# Side-chain swaps in a minibinder against an archaeal glutaredoxin

The target was a glutaredoxin family protein from a Candidatus Woesearchaeota archaeon: MIAKKITVYGAVSCPWCVKLKDWLESKKVKFTYVDVAKPENQAKVVEMAQKSGQMGIPVTIIDDDEVIIGFDRDKITKLAGIN

The starting design was a 94-residue minibinder: GEEEEFFEEFFDHQDEFFVIVADALINALEKLLARELSEEDRREVREAIREAKKILREFRRELRRKSPKVLRIRRRFRKLYRRILRLLRRFERR

The predicted pose of the binder on its target:
Amino acid sequence: MIAKKITVYGAVSCPWCVKLKDWLESKKVKFTYVDVAKPENQAKVVEMAQKSGQMGIPVTIIDDDEVIIGFDRDKITKLAGIN
Amino acid sequence: GEEEEFFEEFFDHQDEFFVIVADALINALEKLLARELSEEDRREVREAIREAKKILREFRRELRRKSPKVLRIRRRFRKLYRRILRLLRRFERR
Repeated sequence: MIAKKITVYGAVSCPWCVKLKDWLESKKVKFTYVDVAKPENQAKVVEMAQKSGQMGIPVTIIDDDEVIIGFDRDKITKLAGIN
Repeated sequence: GEEEEFFEEFFDHQDEFFVIVADALINALEKLLARELSEEDRREVREAIREAKKILREFRRELRRKSPKVLRIRRRFRKLYRRILRLLRRFERR
């Protein structure tokens, strides 16, 4: 399995986003966390919306291609190759 | 379909984040107006901004009232949202 690039879009006030972030940390998986509420991330929020076709969080994007909407640990595990 | 049902239920308890993302999309469209656009493209972008701002104002008002109208407004913005994304892609690639 080749290591995948994982980016998670979320917010501190979003409980499911925090749970997803904590879960990935518990798996010791490298990922980037983008806080959508921070003004400096506005361009990244637009990118998230473009790729996911929707405006909700959390969103996980793998290798800038596979888009997972919501708290879906099973799908992330499969697509990111997490053991 | 199932994707549409998930999308609508997902939005039901994500309304405050809907506002954040919508504002980001409007700002991105406003930045397009600073570029050299044809008169027709500029008109299309301005119209999308005007419509999005109107829907977002309505959404904010009904969200404060906890009104059932929020669901209808969200659906209206979803259609416009896809148009906004198409506009942003058109000028990003080119």

The site combined the target's loop residues G53 to P58, the neighboring A11 and C14, and a helical face running from Q42 to Q50. The binder initially met the loops with its first helix, the following turn and the start of its second helix. The rest of the second helix lay along the target's helical face, while the fourth reached A49, Q50 and the loop around M55.

All structures and changes in binding described here were computed, not measured. Each candidate was made from the current lead, the best design up to that point, and compared with it. Swaps always refer to binder residues.

## V21P, Y81M and L85A

With V21P, Y81M and L85A, the predicted grip on the target was looser than before. Binder V21 had touched target V45 and M55, Y81 had hydrogen-bonded to the target backbone at A49 and Q54, and L85 had rested against target A49 and Q50. The candidate could not be placed reliably, so its contacts were unknown. Proline may have disrupted the second helix, but no swap could be singled out.

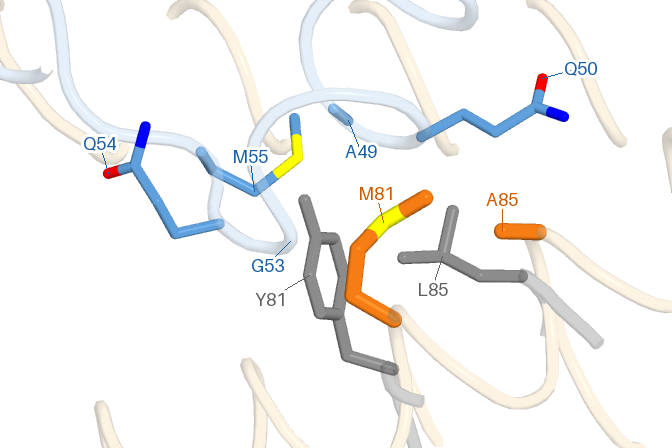
Y81M and L85A near target A49, Q50, Q54 and M55, with old side chains in gray, new ones in orange and target residues in blue. Here and below, any dashes link polar atoms that lie close in one sampled model; some don't hold up in repeat predictions, and the text doesn't count them.

## Q14L and V21I

The Q14L and V21I candidate outperformed the starting design in predicted binding and became the current lead. In the binder's turn, position 14 traded a hydrogen bond to the backbone of target I57 for contact with G56. The longer I21 kept target V45 and reached A49 in place of M55, while binder H13 gained a hydrogen bond to the backbone of target S13. Added nonpolar surface plausibly suited this site, though either swap could have been responsible.

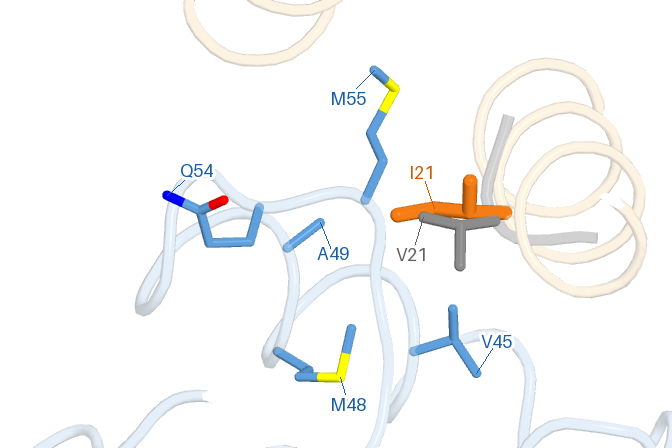
V21I beside target V45, M48, A49 and M55.

## F6R and L25M

After F6R and L25M, the complex was predicted to hold about as well as before, and neither swap was kept. In the first helix, position 6 lost its contact with target W16. In the second, methionine met target V46 just as leucine had, consistent with their similar size and nonpolar character. The pose moved without a net benefit.

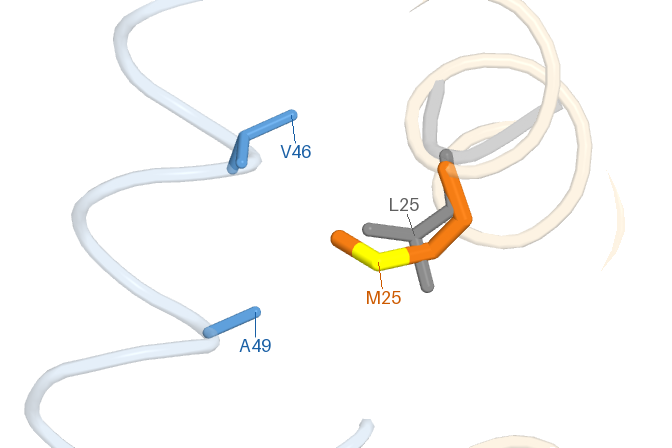
L25M beside target V46 and A49.

## F17I

Due to F17I, the modelled interaction was reinforced, and the swap was carried forward. The phenylalanine, early in the second helix, had spread across target V36, V45, M48 and M55 to I57, whereas isoleucine touched only I57. The binder repositioned: its F11 gained target Q54, G56 and I57, and its H13 left S13 and C14. Removing the bulky ring may have let the first helix settle against the target loop.

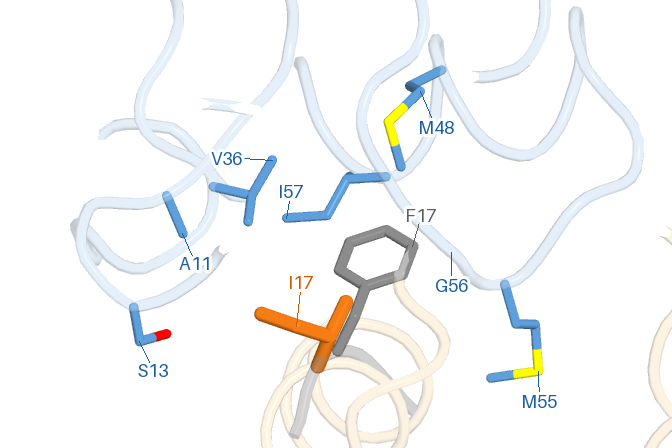
F17I among target A11, V36, M48, M55 and I57.

## D23M

The D23M candidate's predicted grip was looser than the current lead's. The aspartate, in the second helix, had only grazed target Q42, and methionine found no lasting partner. Binder D12 also lost target W16, but these small changes did not clearly explain the result.

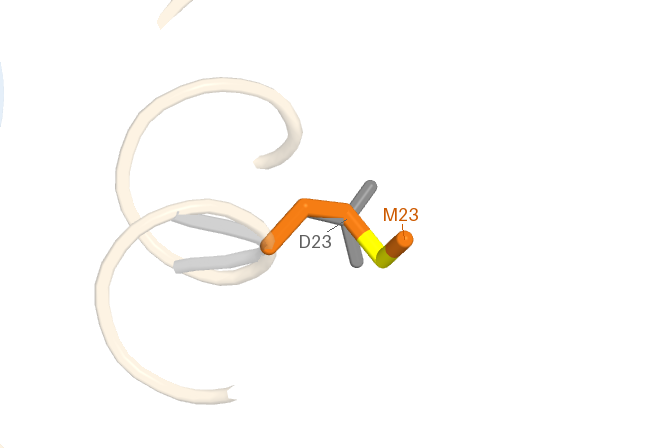
D23M, with no target residue near enough to draw.

## F18L and L25F

With F18L and L25F, predicted binding fell far below that of the current lead. Locally, little was lost in the second helix: L18 still touched target M55, and F25 added A49 to V46. However, the pose changed and binder F11 came away from target Q54, G56 and I57. Redistributing bulk along this helix may have unseated its neighbor.

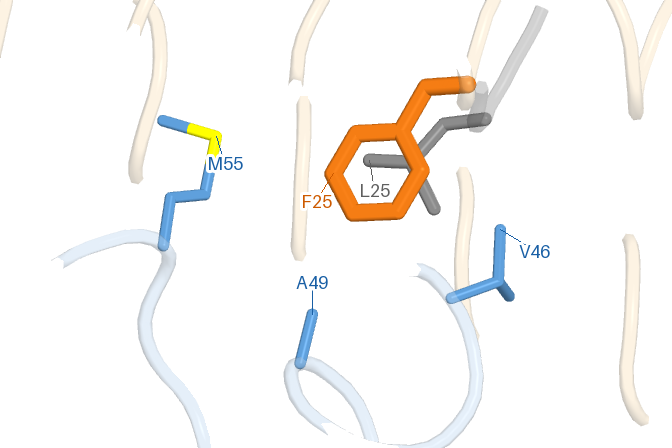
L25F beside target V46, A49 and M55.

## L85H

Owing to L85H, the modelled complex weakened. Histidine, in the fourth helix, formed hydrogen bonds with target Q50 but gave up leucine's contact with A49. As the binder moved, its F11 lost target Q54, I69 and G70. The polar bonds, probably competing with water, apparently did not repay the lost nonpolar contact.

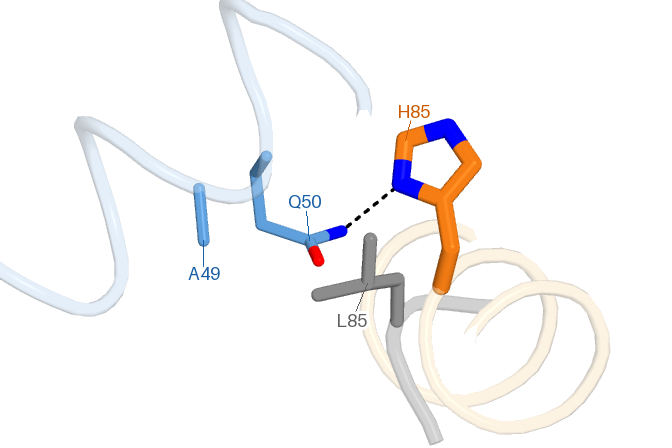
L85H beside target A49 and Q50.

## E9D and Y81L

E9D and Y81L together reinforced the predicted interaction, and both joined the current lead. Position 9, in the first helix, lost only a glancing contact with target W16. Leucine at 81 gave up tyrosine's hydrogen bonds to the target backbone but stayed against Q54 and M55, and in the adjusted pose binder L85 reached target G53. Those bonds were evidently dispensable here, and the smaller side chain may have allowed a closer fit.

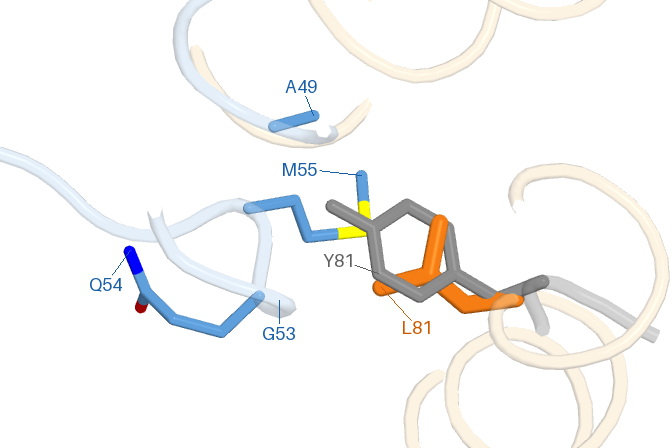
Y81L beside target A49, G53, Q54 and M55.

## R60K

The R60K candidate's predicted grip was essentially no tighter or looser than before, and it was set aside. Neither side chain at this third-helix position engaged the target, and the positive charge was preserved.

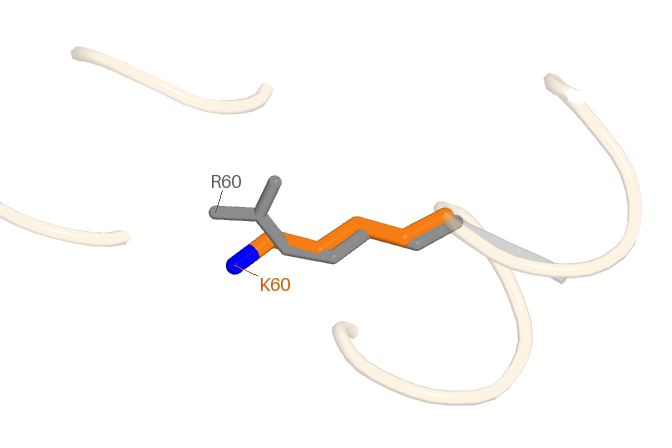
R60K, with no target residue in drawing range.

## K79R and R89K

With K79R and R89K, predicted binding paralleled the current lead, which remained unchanged. Both positions lay in the fourth helix, where 79 made no lasting target contact. Lysine at 89 only brushed target Q50, whose backbone had accepted a hydrogen bond from arginine. The pose shifted, and the bond seemed to matter little.

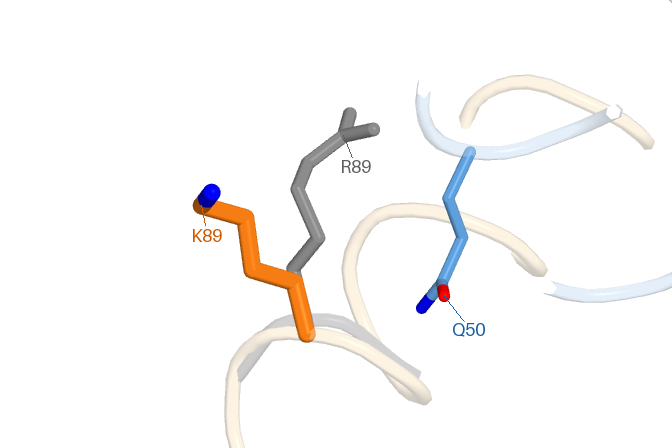
R89K beside target Q50.

## F77E

Owing to F77E, the modelled complex weakened sharply. The phenylalanine had reached from the fourth helix to target M55, which glutamate scarcely touched. Aromatic rings suit methionine's polarizable, nonpolar side chain, whereas a carboxylate is costly to remove from water. The swap may also have disturbed the binder's own core.

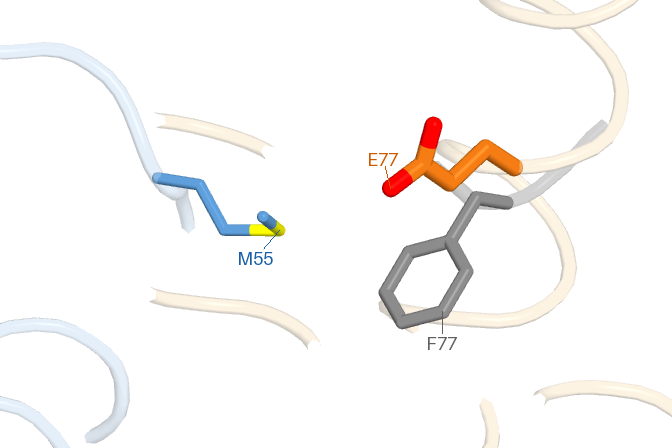
F77E beside target M55.

## F11V, D15P and R89K

With F11V, D15P and R89K, the computed interaction was reinforced, and all three were carried forward. Binder F11 no longer held a steady target contact by this stage, and neither V11 nor either residue at 15 made one. K89 again gave up the hydrogen bond to target Q50, while a change of pose brought binder L14 against target S13. Proline often fits at a helix's start and may have steadied the second helix, but it was not tested alone.

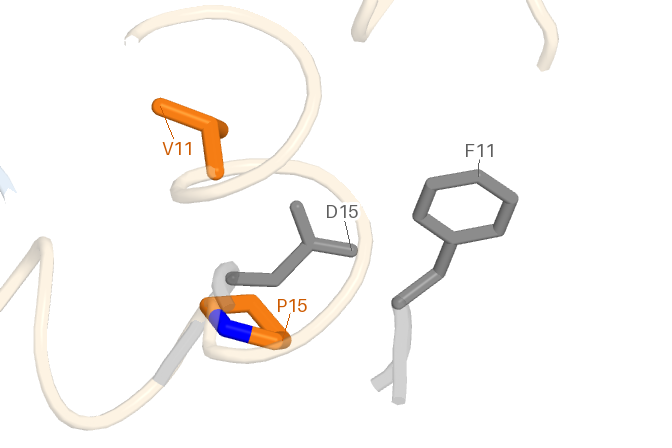
F11V and D15P, with the old binder overlaid on the new pose and no target residue close enough to show.

## I17V and L85E

The I17V and L85E candidate had a looser predicted grip than the current lead. Valine touched target I57, whereas isoleucine in this lead had touched A11. Glutamate kept target Q50 but lost A49 and G53, and binder L81 lost target M55. New hydrogen bonds from binder F10 and E16 to target F71 and S13 did not compensate. A charge beside the nonpolar patch was one plausible cause.

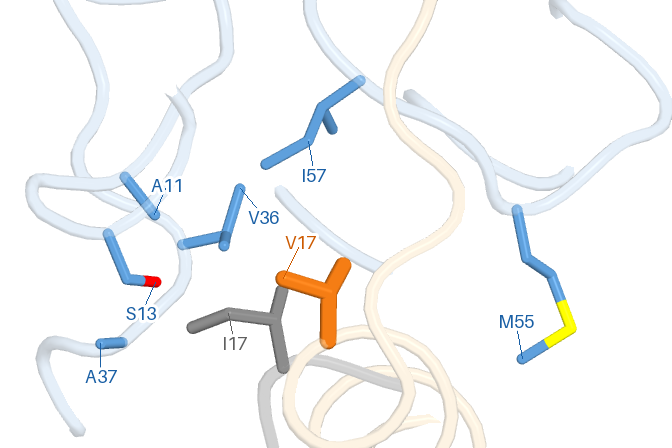
I17V among target A11, V36, M55 and I57.

## F6T and A28F

With F6T and A28F, predicted binding underperformed the current lead. Binder F6 had by now come to lie across target Q54, G56, I57, I69 and G70, and threonine kept none of that coverage. The new ring at 28, in the second helix, added target A43 to V46, and binder F10 reached target W16 and F71. Losing the broad contact at 6 probably outweighed these gains.

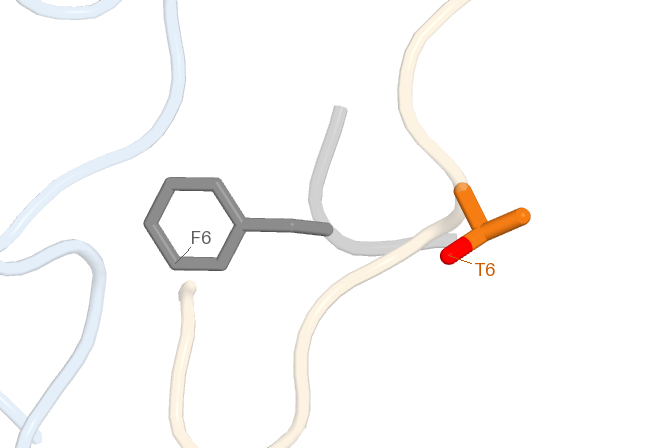
F6T, with the old binder superimposed on the new pose and no target residue near enough to draw.

## L14F and L85M

Owing to L14F and L85M together, the modelled complex weakened greatly. Phenylalanine in the binder's turn kept target C14 but exchanged S13 and I57 for the target's P15. Methionine kept target A49 and Q50 but lost G53. Both replacements were nonpolar, which suggested that shape mattered at one or both positions.

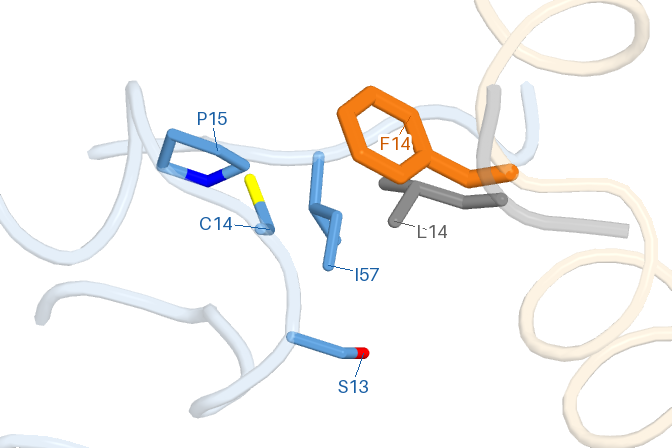
L14F beside target S13, C14, P15 and I57.

## I21T, L25P and L85V

Due to I21T, L25P and L85V, the predicted interaction was badly undermined. Threonine hydrogen-bonded to the backbone of target M55 but lost V45, proline left V46 for M55, and valine retained only Q50. Binder F18 and A28 also lost target M55 and V46, respectively. A mid-helix proline may have distorted this whole face, although the other swaps also removed nonpolar bulk.

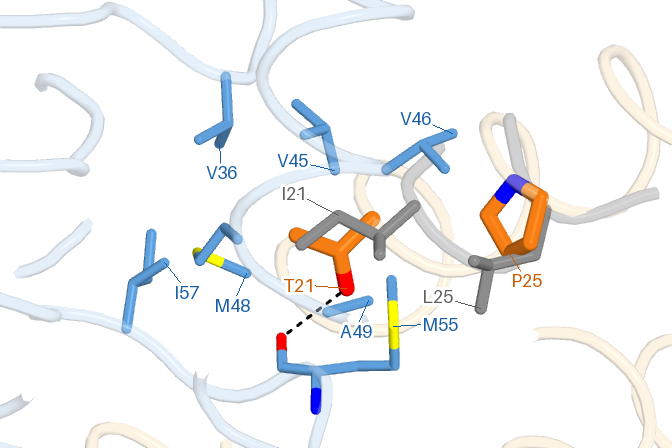
I21T and L25P near target V36, V45, V46 and M55.

## F6L and I17A

The F6L and I17A candidate's predicted grip was far looser than before. Leucine failed to replace the ring's contacts with the target loop, I69 and G70. Alanine lost target A11 and only skimmed I57, and binder L14 left target S13. Both side chains were probably too small for these positions, though their separate costs were unknown.

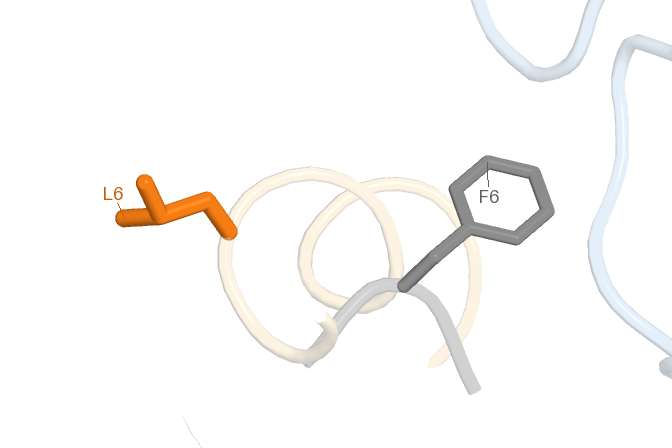
F6L, with the old binder aligned to the new pose and no target residue within drawing distance.

## L14G and K89R

With L14G and K89R, predicted binding underperformed the current lead. Glycine lost leucine's contacts with target S13, C14 and I57, and binder H13 picked up only C14 as the pose shifted. The restored arginine merely grazed target Q50. Since position 89 had seemed tolerant, the emptied and more flexible turn was the likelier cause.

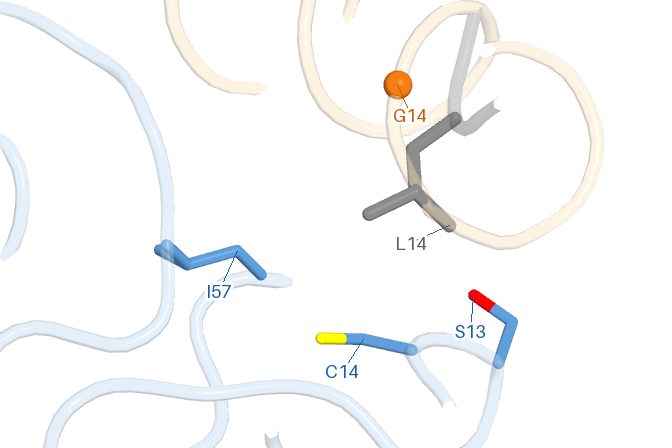
L14G beside target S13, C14 and I57.

## R74A

Owing to R74A, the modelled complex strengthened, and the swap was kept. Neither residue at this fourth-helix position had a lasting target contact, so the contacts did not explain the gain.

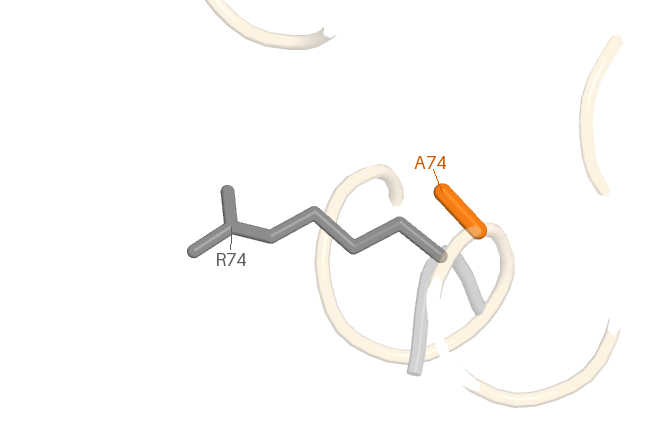
R74A, with no target residue close enough to draw.

## The resulting design

The R74A candidate was the best overall, with a confidently modelled interface and far better predicted binding than the start. It carried E9D, F11V, Q14L, D15P, F17I, V21I, R74A, Y81L and R89K.

Its sequence was: GEEEEFFEDFVDHLPEIFVIIADALINALEKLLARELSEEDRREVREAIREAKKILREFRRELRRKSPKVLRIARRFRKLLRRILRLLKRFERR

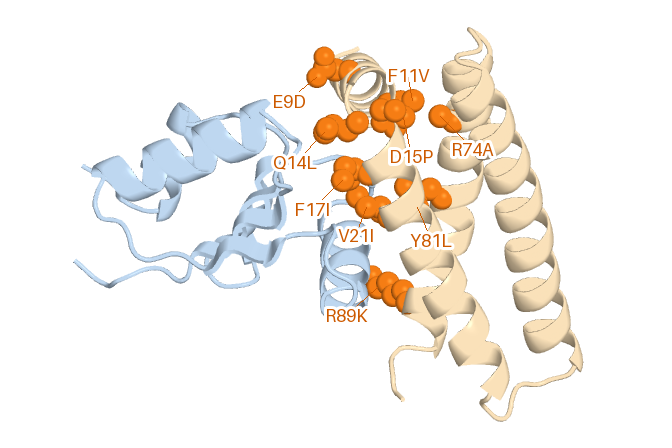
The final complex, with the target in pale blue, the binder in pale orange and side chains that differ from the start as orange spheres.

## What this target wants from a binder

The predictions favored close-fitting nonpolar side chains around target M55, G56 and I57. Binder F10, F18, I21, F77 and L81 surrounded M55, with the clearest single-swap evidence for keeping F77. In the final pose, the ring of binder F6 extended the interface to target I69 and G70, although the position had tolerated arginine in an earlier pose.

Medium-sized aliphatic residues were favored at binder 14 and 17, facing target A11, S13, C14 and I57. Isoleucine beat phenylalanine at 17, while smaller residues there appeared only in candidates predicted to bind less well. Along the target's helix, the favored set was binder I21 against V45, leucine or methionine at 25 against V46, and L85 against A49, Q50 and G53. Binder N27 retained a hydrogen bond to target Q42 but was never varied.

The predictions argued against a charge at binder 77, polar residues at 85 and, less directly, prolines within the second helix at 21 or 25. Hydrogen bonds from binder 14, 81 and 89 proved expendable in the models, and new ones did not rescue candidates that had lost their nonpolar fit.